# A minibinder for a clostridial PTS IIB subunit

Greasy side chains on a protein surface offer a binder something to bury, but covering them also strips water from their polar neighbours, which then need new partners. This is the problem posed by subunit IIB of a PTS sugar transporter from Clostridia, where a largely helical site sets methionine, leucine and isoleucine among amides and charged groups.

Target sequence: MKIITVCGMGLGTSLMMKMNIESVLKKLGKSAQIDNVDLGSIKGVDADLIIASKEMETRLNSLKCPKIFINNLIDQSELEQKLRDFFKN

Starting minibinder, 93 residues: DSDDEEFFAAFANPSAVRLLAKRLIESVANGDDFFEIFKRHLRRVVRRFRREERERRILLARAREMLRLAREDPSGDNAEIIAFWEEIIRELQ

A model of the two together, with the target as the first chain:
Amino acid sequence: MKIITVCGMGLGTSLMMKMNIESVLKKLGKSAQIDNVDLGSIKGVDADLIIASKEMETRLNSLKCPKIFINNLIDQSELEQKLRDFFKN
Amino acid sequence: DSDDEEFFAAFANPSAVRLLAKRLIESVANGDDFFEIFKRHLRRVVRRFRREERERRILLARAREMLRLAREDPSGDNAEIIAFWEEIIRELQ
């Protein structure tokens, strides 16, 4: 399973976002390859899931890939709930 | 290593401190491994950068702020988080 993250701010947060996703996935008994991609490179990306900040929603809405938008990129409970919902599909 | 530099930049950013303090407390309360992963990264960054005076001062300032936030948080038993930041501060002094 391949997950792509999109971070808009450039605060060096991509690694901490990856850490948060990995820890939640492990709690759910899942694993994934997680890579960060810049917004300018997102077109043509081949992934099973995109996880991004909520502010990116209007820029990513046209992509076909399933998407999760989160308000706080390192919040555990929001990410966990949205990943549980994704895996129900 | 590029992961160490990225982690340092994220930890050095003062705007991330409150969110990170909350996330470590969540990790301990919920039993996920975010705190364990975070500790591994930070220990590596401290070992790499503690000999660089500018970087050492930045790490020390952030660690002291994280310790303060952990002590002030009313959500319960933060002893493990407090002990970790006390360890980091000793290594940076």

All structures here are computed, as is every verdict on whether a mutation strengthens, weakens or maintains binding; nothing is measured.

In the starting model, the binder's first helix lies against target Gly12, Leu15, Met16 and Met19. Its second reaches Met16, Asn20, Ile74 and Gln76, and its third covers Met19 and forms a salt bridge with Lys26. Each mutant is compared with the parent sequence, meaning the best design up to that point. Mutated residues always belong to the binder.

## Glu6 to Tyr, Leu20 to Asp

The mutant with tyrosine in place of Glu6 and aspartate in place of Leu20 is predicted to be a weaker binder than the parent sequence. Glu6, in the first helix, hydrogen-bonds to target Ser14 and the Leu15 backbone, while Leu20, in the second, rests against target Met16 and Ile74. A carboxylate would suit those nonpolar neighbours poorly, but the mutant cannot be placed reliably and either mutation could be responsible.

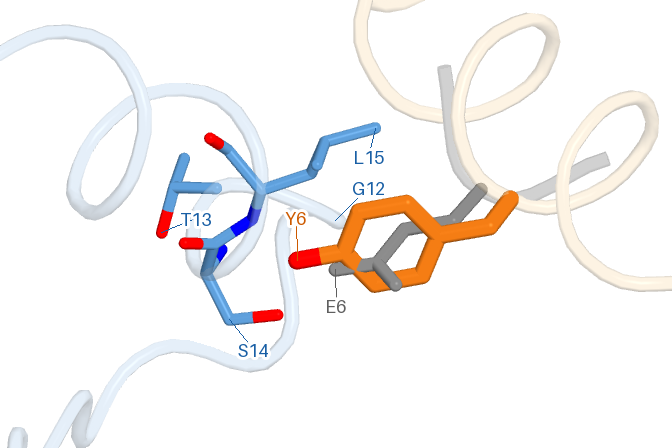
Tyrosine in place of binder Glu6, laid onto the earlier pose near target Gly12, Thr13, Ser14 and Leu15, with the old side chain gray, the new one orange and target residues blue. Each close-up shows one of several predicted models, with close polar atoms joined by dashes; the discussion ignores those that don't recur across predictions.

## His41 to Tyr

With tyrosine in place of His41, the binder is predicted to bind more loosely. The histidine, in the third helix, lies against target Leu15 and Met19. The larger ring may be awkward to accommodate here, although no dependable pose emerges to test that idea.

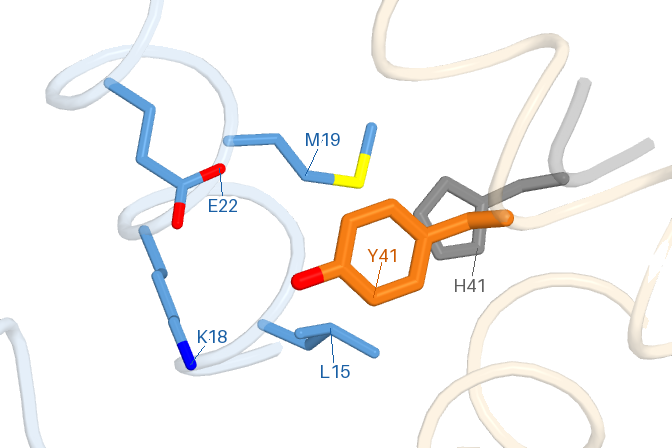
Tyrosine in place of binder His41, with target Leu15, Lys18, Met19 and Glu22.

## Glu6 to Asp, Asp32 to Arg

With aspartate in place of Glu6 and arginine in place of Asp32, interaction with the target is expected to be disfavoured. The first mutation shortens the acid that reaches target Ser14; the second reverses the charge of a loop residue that grazes target Ser23 and Gln76. The resulting pose is too uncertain to explain the loss.

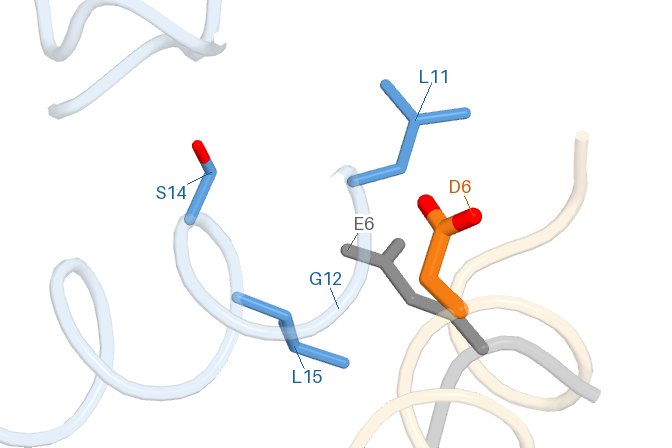
Aspartate in place of binder Glu6, with target Leu11, Gly12, Ser14 and Leu15.

## Arg23 to Met

The mutant carrying methionine in place of Arg23 is a weaker binder by prediction. From the second helix, the arginine leans on target Ile74 and Gln76 and hydrogen-bonds to Asn20 and the Ile74 backbone. Methionine has no side-chain donor to replace the guanidinium group, a plausible cause, though its own contacts remain unresolved.

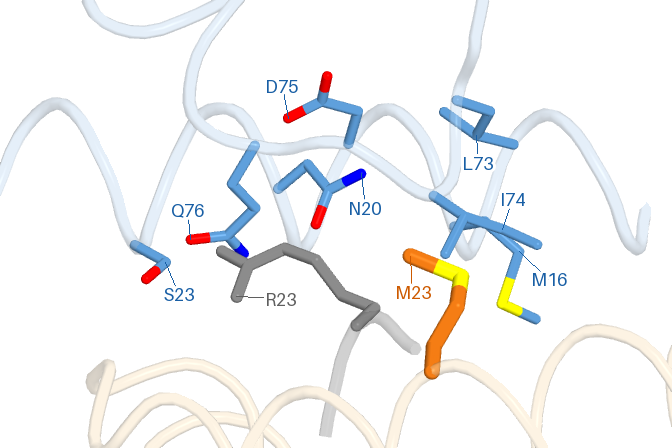
Methionine in place of binder Arg23, with target Met16, Asn20, Ser23, Leu73, Ile74, Asp75 and Gln76.

## Asp32 to Glu, Phe38 to Leu

After glutamate is put in place of Asp32 and leucine in place of Phe38, the binder is expected to hold the target less tightly. The loop mutation preserves charge, whereas the third-helix mutation removes a ring that covers target Met19. Aromatic rings pair well with methionine sulfur, but two simultaneous mutations and an unreliable pose leave the cause open. The starting design remains the parent sequence.

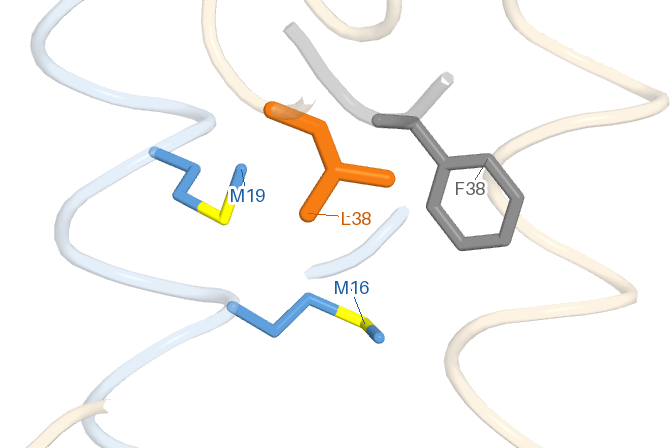
Leucine in place of binder Phe38, with target Met16 and Met19.

## Glu6 to Met

With methionine in place of Glu6, interaction with the target is predicted to be favoured. The hydrogen bonds to target Ser14 and Leu15 disappear, and the methionine settles against Asn36 as the pose shifts. Binder Ala10 moves from target Gly12 and Met16 to Leu11 and Leu15, while target Met16 loses binder Phe7 and gains binder Leu19. The glutamate's hydrogen bonds may not have repaid the cost of taking its charge out of water. This mutant becomes the parent sequence.

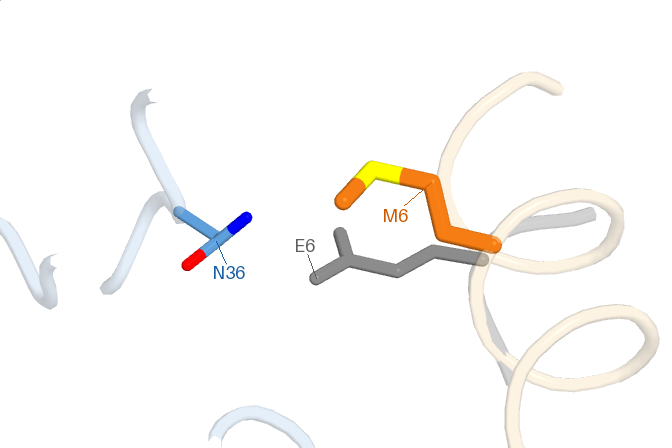
Methionine in place of binder Glu6 beside target Asn36, with the old binder laid onto the new pose.

## Asp1 to Ser, Glu26 to Gln

The mutant with serine in place of Asp1 and glutamine in place of Glu26 is computed to be a stronger binder. Position 1, at the chain terminus, has no lasting target contact in either form. Glu26, in the second helix, touches target Ile74 but lies close to the like charge of Asp75, and glutamine keeps the contact without the charge. Relief of repulsion is the natural inference, although neither mutation is tested alone. Both are carried forward.

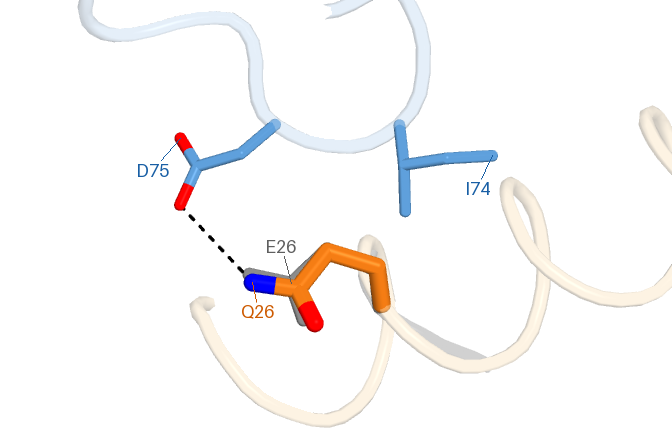
Glutamine in place of binder Glu26, with target Ile74 and Asp75.

## Ala10 to Tyr, Ala16 to Gln

With tyrosine in place of Ala10 and glutamine in place of Ala16, the binder is predicted to bind far more loosely. Ala10 nestles against target Leu11 and Leu15, whereas the tyrosine meets Gly12 and Met16 in a shifted pose. Ala16, in the second helix, brushes target Gly12, but the glutamine finds no steady partner.

Binder Leu19 loses target Met16 and Ile74, and binder Arg23 also loses Met16. New contacts, including a hydrogen bond from binder Asp33 to target Ser23, apparently fail to compensate. The bulky ring may force the rearrangement, though the glutamine could contribute.

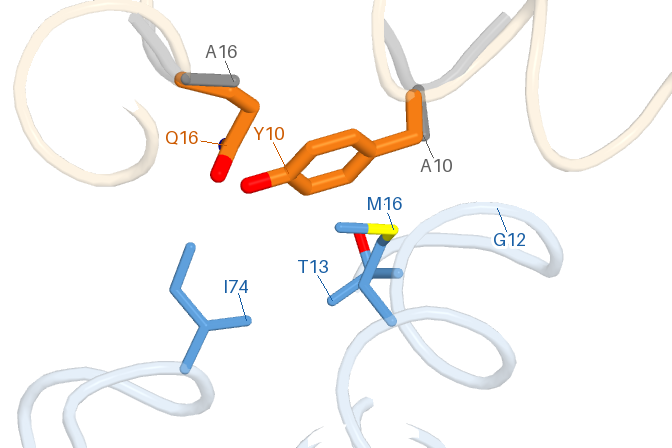
Tyrosine and glutamine in place of binder Ala10 and Ala16, with target Gly12, Thr13, Met16 and Ile74 and the old binder laid onto the new pose.

## Ala16 to Lys

With lysine in place of Ala16, interaction is predicted to be strongly disfavoured. The lysine makes fuller contact with target Gly12 than alanine does, yet its ammonium group gains no salt bridge or hydrogen bond. The likely cost is an unpartnered charge beside a largely nonpolar surface.

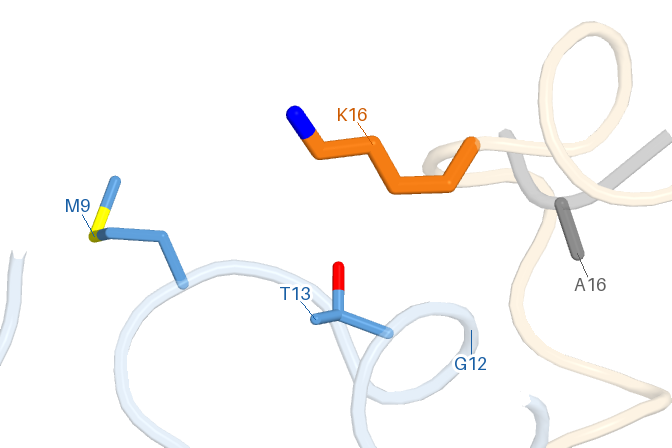
Lysine in place of binder Ala16, with target Met9, Gly12 and Thr13.

## Leu20 to Asn

The mutant with asparagine in place of Leu20 is modelled as a much weaker binder. Leucine sits firmly against target Met16, which the polar amide only skims. Together with the earlier aspartate mutant, this suggests that position 20 needs a hydrophobic side chain to bury the methionine.

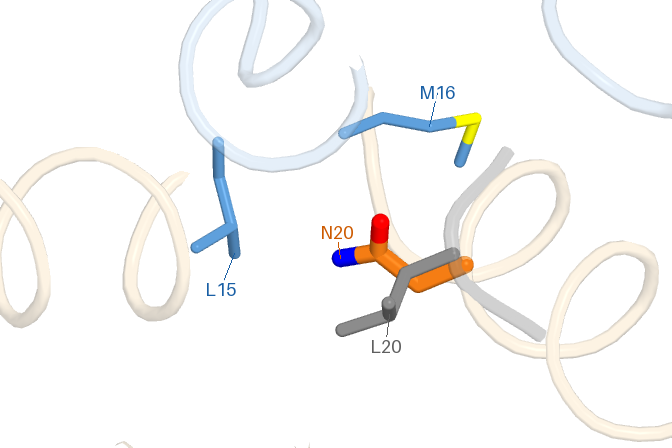
Asparagine in place of binder Leu20, with target Leu15 and Met16.

## Met6 to Ala, Lys22 to Leu

With alanine in place of Met6 and leucine in place of Lys22, the binder is expected to bind more loosely. The methionine's contact with target Asn36, light in the current parent sequence, vanishes. In the second helix, leucine grazes target Ile74 just as lysine does. Binder Phe38 also parts from target Met19, so lost packing may explain the result, though it cannot be assigned to one mutation.

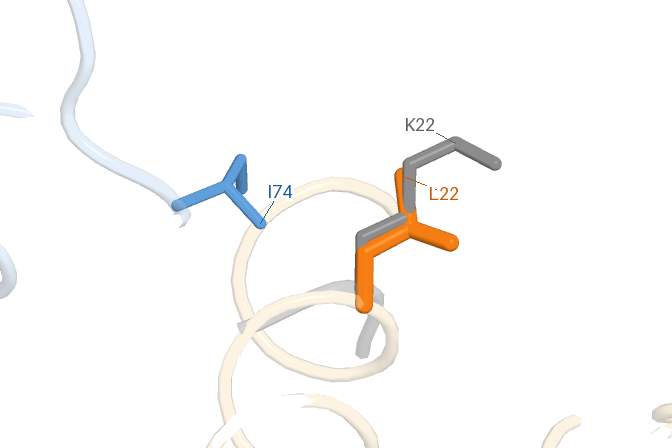
Leucine in place of binder Lys22, with target Ile74.

## Met6 to Glu

With glutamate in place of Met6, interaction is expected to be sharply disfavoured. This reversion gives up the slight contact with target Asn36 without recovering the original hydrogen bonds. So small a change in contacts hardly accounts for the large loss, which suggests that the negative charge itself is unwelcome here.

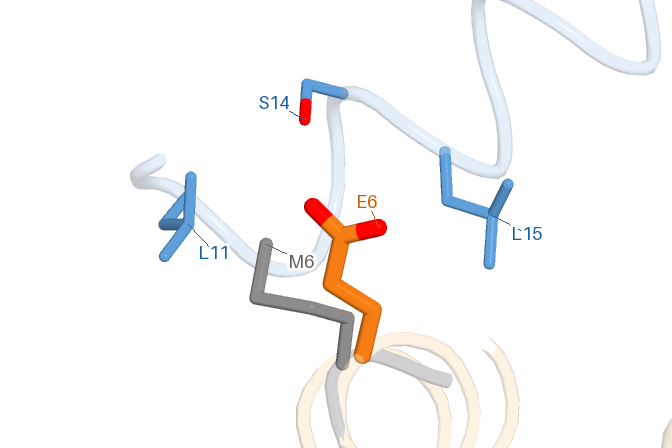
Glutamate in place of binder Met6, with target Leu11, Ser14 and Leu15 and the old binder laid onto the new pose.

## Phe7 to Ser, Phe11 to Ser

The mutant with serine in place of both Phe7 and Phe11 is predicted to be a weaker binder. Phe7 spans target Leu15 and Met19, whereas serine only brushes Leu15. Position 11, also in the first helix, trades a glancing contact with Leu15 for a closer one with target Leu11. Binder Ala10 loses Leu15, and binder His41 loses a hydrogen bond to target Glu22. Small hydroxyl side chains probably cover this greasy patch too poorly.

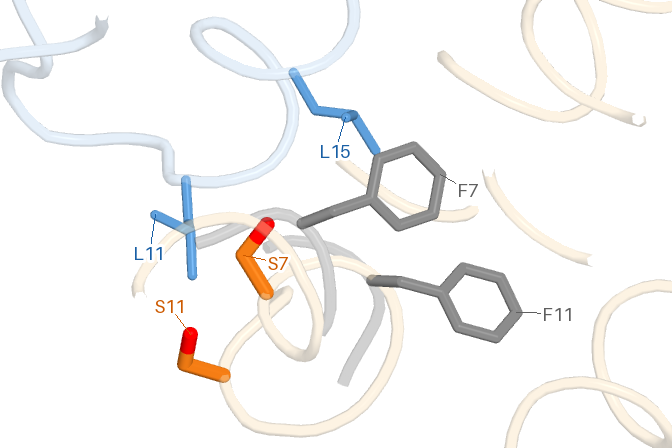
Serine in place of binder Phe7 and Phe11, with target Leu11 and Leu15 and the old binder laid onto the new pose.

## Ala16 to Met, Lys22 to Arg

With methionine in place of Ala16 and arginine in place of Lys22, the binder is predicted to bind more tightly. Where alanine scarcely reaches target Gly12, methionine fills the space against Gly12, Leu15 and the target's own Met16. It offers length without the polar tip of glutamine or lysine, which plausibly suits this surface. Arginine meanwhile firms up the contact with target Ile74, so either mutation or both may produce the gain. The pair enters the parent sequence.

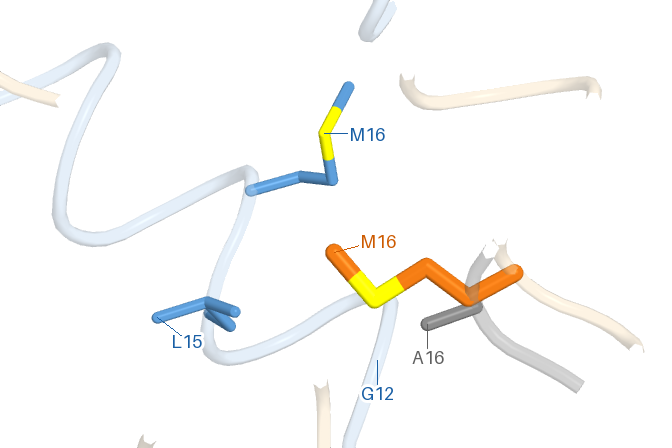
Methionine in place of binder Ala16, with target Gly12, Leu15 and Met16.

## Leu19 to Asp, Arg40 to Lys

With aspartate in place of Leu19 and lysine in place of Arg40, interaction is computed to be heavily disfavoured. Leu19 bridges target Met16 and Ile74, but aspartate retains only Ile74. In the third helix, lysine gives up the arginine's faint contact with target Glu22. Binder Arg23 also loses its hydrogen bond to the target Leu73 backbone, and binder Gln26 leaves Ile74. A charge amid nonpolar packing seems the likelier cause, although it is not isolated.

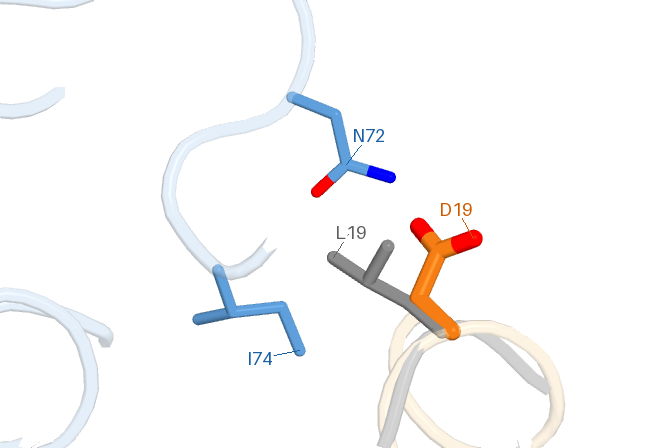
Aspartate in place of binder Leu19, with target Asn72 and Ile74 and the old binder laid onto the new pose.

## His41 to Tyr in the current parent sequence

The mutant with tyrosine in place of His41 is predicted to be a far weaker binder. Histidine now touches target Met19 and hydrogen-bonds to Glu22; tyrosine abandons both for Leu15. As the pose shifts, binder Phe7 and Ala10 move onto target Met16, Ala10 leaves Leu11 and Leu15, and binder Met16 loses target Gly12. The penalty probably reflects this wider displacement as well as the missing bond.

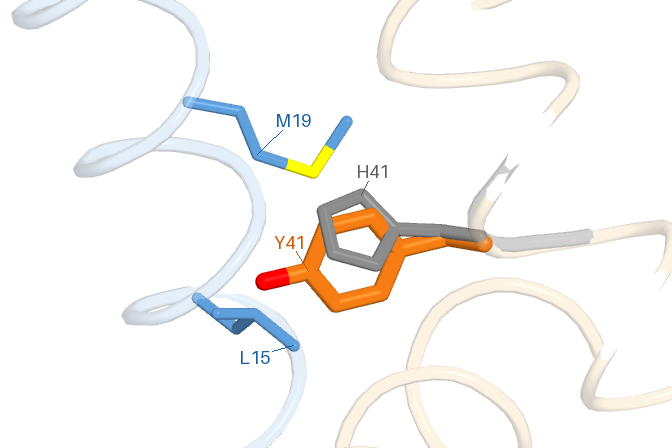
Tyrosine in place of binder His41, with target Leu15 and Met19 and the old binder laid onto the new pose.

## Met6 to Arg, Phe7 to Met

With arginine in place of Met6 and methionine in place of Phe7, the binder is expected to bind much as before. Arginine leaves target Asn36 to skim Leu11 and Leu15, and methionine keeps the phenylalanine's contact with Met19 but not with Leu15. A long, non-acidic residue at position 6 and a hydrophobic one at 7 may suffice, unless opposing effects cancel. The parent sequence is retained.

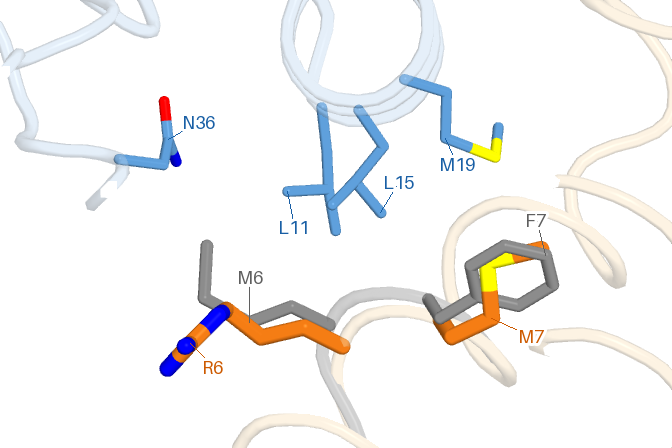
Arginine and methionine in place of binder Met6 and Phe7, with target Leu11, Leu15, Met19 and Asn36.

## Asp33 to Ala, His41 to Tyr

With alanine in place of Asp33 and tyrosine in place of His41, interaction is expected to be essentially unaffected. Alanine, in the third helix, forfeits the salt bridge to target Lys26 but keeps the packing and backbone hydrogen bond with Ser23. This time tyrosine preserves the contact with target Met19 and the hydrogen bond to Glu22, and binder Arg40 gains a salt bridge to Glu22. Tyrosine thus seems tolerable when those contacts survive, though the contacts do not reveal why they survive here. Neither mutation is kept.

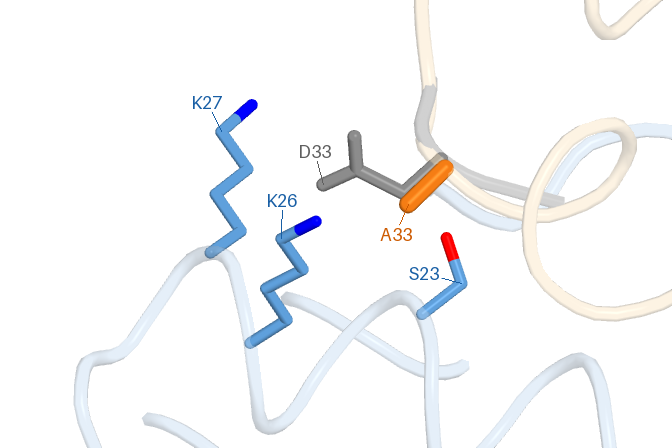
Alanine in place of binder Asp33, with target Ser23, Lys26 and Lys27.

## The resulting design

The best design carries serine in place of Asp1, methionine in place of Glu6 and Ala16, arginine in place of Lys22 and glutamine in place of Glu26. It is predicted to bind far better than the starting design, and its interface is modelled with confidence.

Final sequence: SSDDEMFFAAFANPSMVRLLARRLIQSVANGDDFFEIFKRHLRRVVRRFRREERERRILLARAREMLRLAREDPSGDNAEIIAFWEEIIRELQ

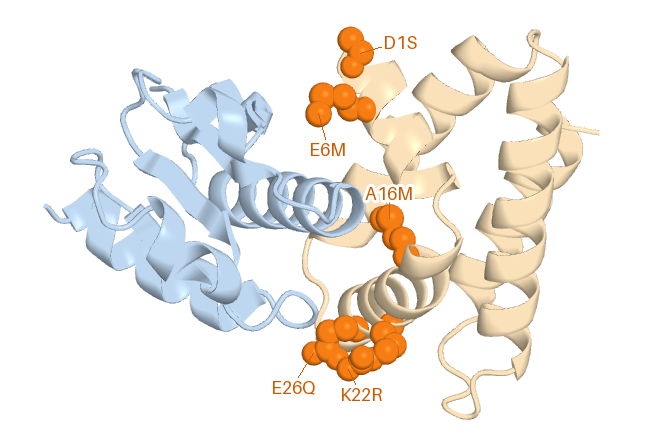
The final complex, with the target pale blue, the binder pale orange and side chains that differ from the start shown as orange spheres.

## What the target asks of a binder

The predictions favour nonpolar cover for target Leu11, Gly12, Leu15, Met16, Met19 and Ile74. On the binder, this means methionine at 16, leucine at 19 and 20, and large hydrophobic residues at 7, 34 and 38, with a small one at 10. Position 6 prefers a long, non-acidic side chain such as methionine. Of these, only positions 6 and 20 have their preferred residue tested through a single mutation.

Around that core, the models favour Arg23, which hydrogen-bonds to target Asn20, Gln76 and the backbone of Leu73 and Ile74. Arginine at 22 and neutral glutamine at 26 also suit the Ile74 region, while His41 touches target Met19 and bonds to Glu22. Salt bridges join binder Asp3 to target Lys18 and binder Asp33 to target Lys26, although the latter appears dispensable in at least one context.

The predictions argue against an acid at binder position 6 or near target Asp75, polar or charged side chains at 16, 19 and 20, and added bulk at 10 or 41 where it unseats the first helix from target Leu11 and Leu15.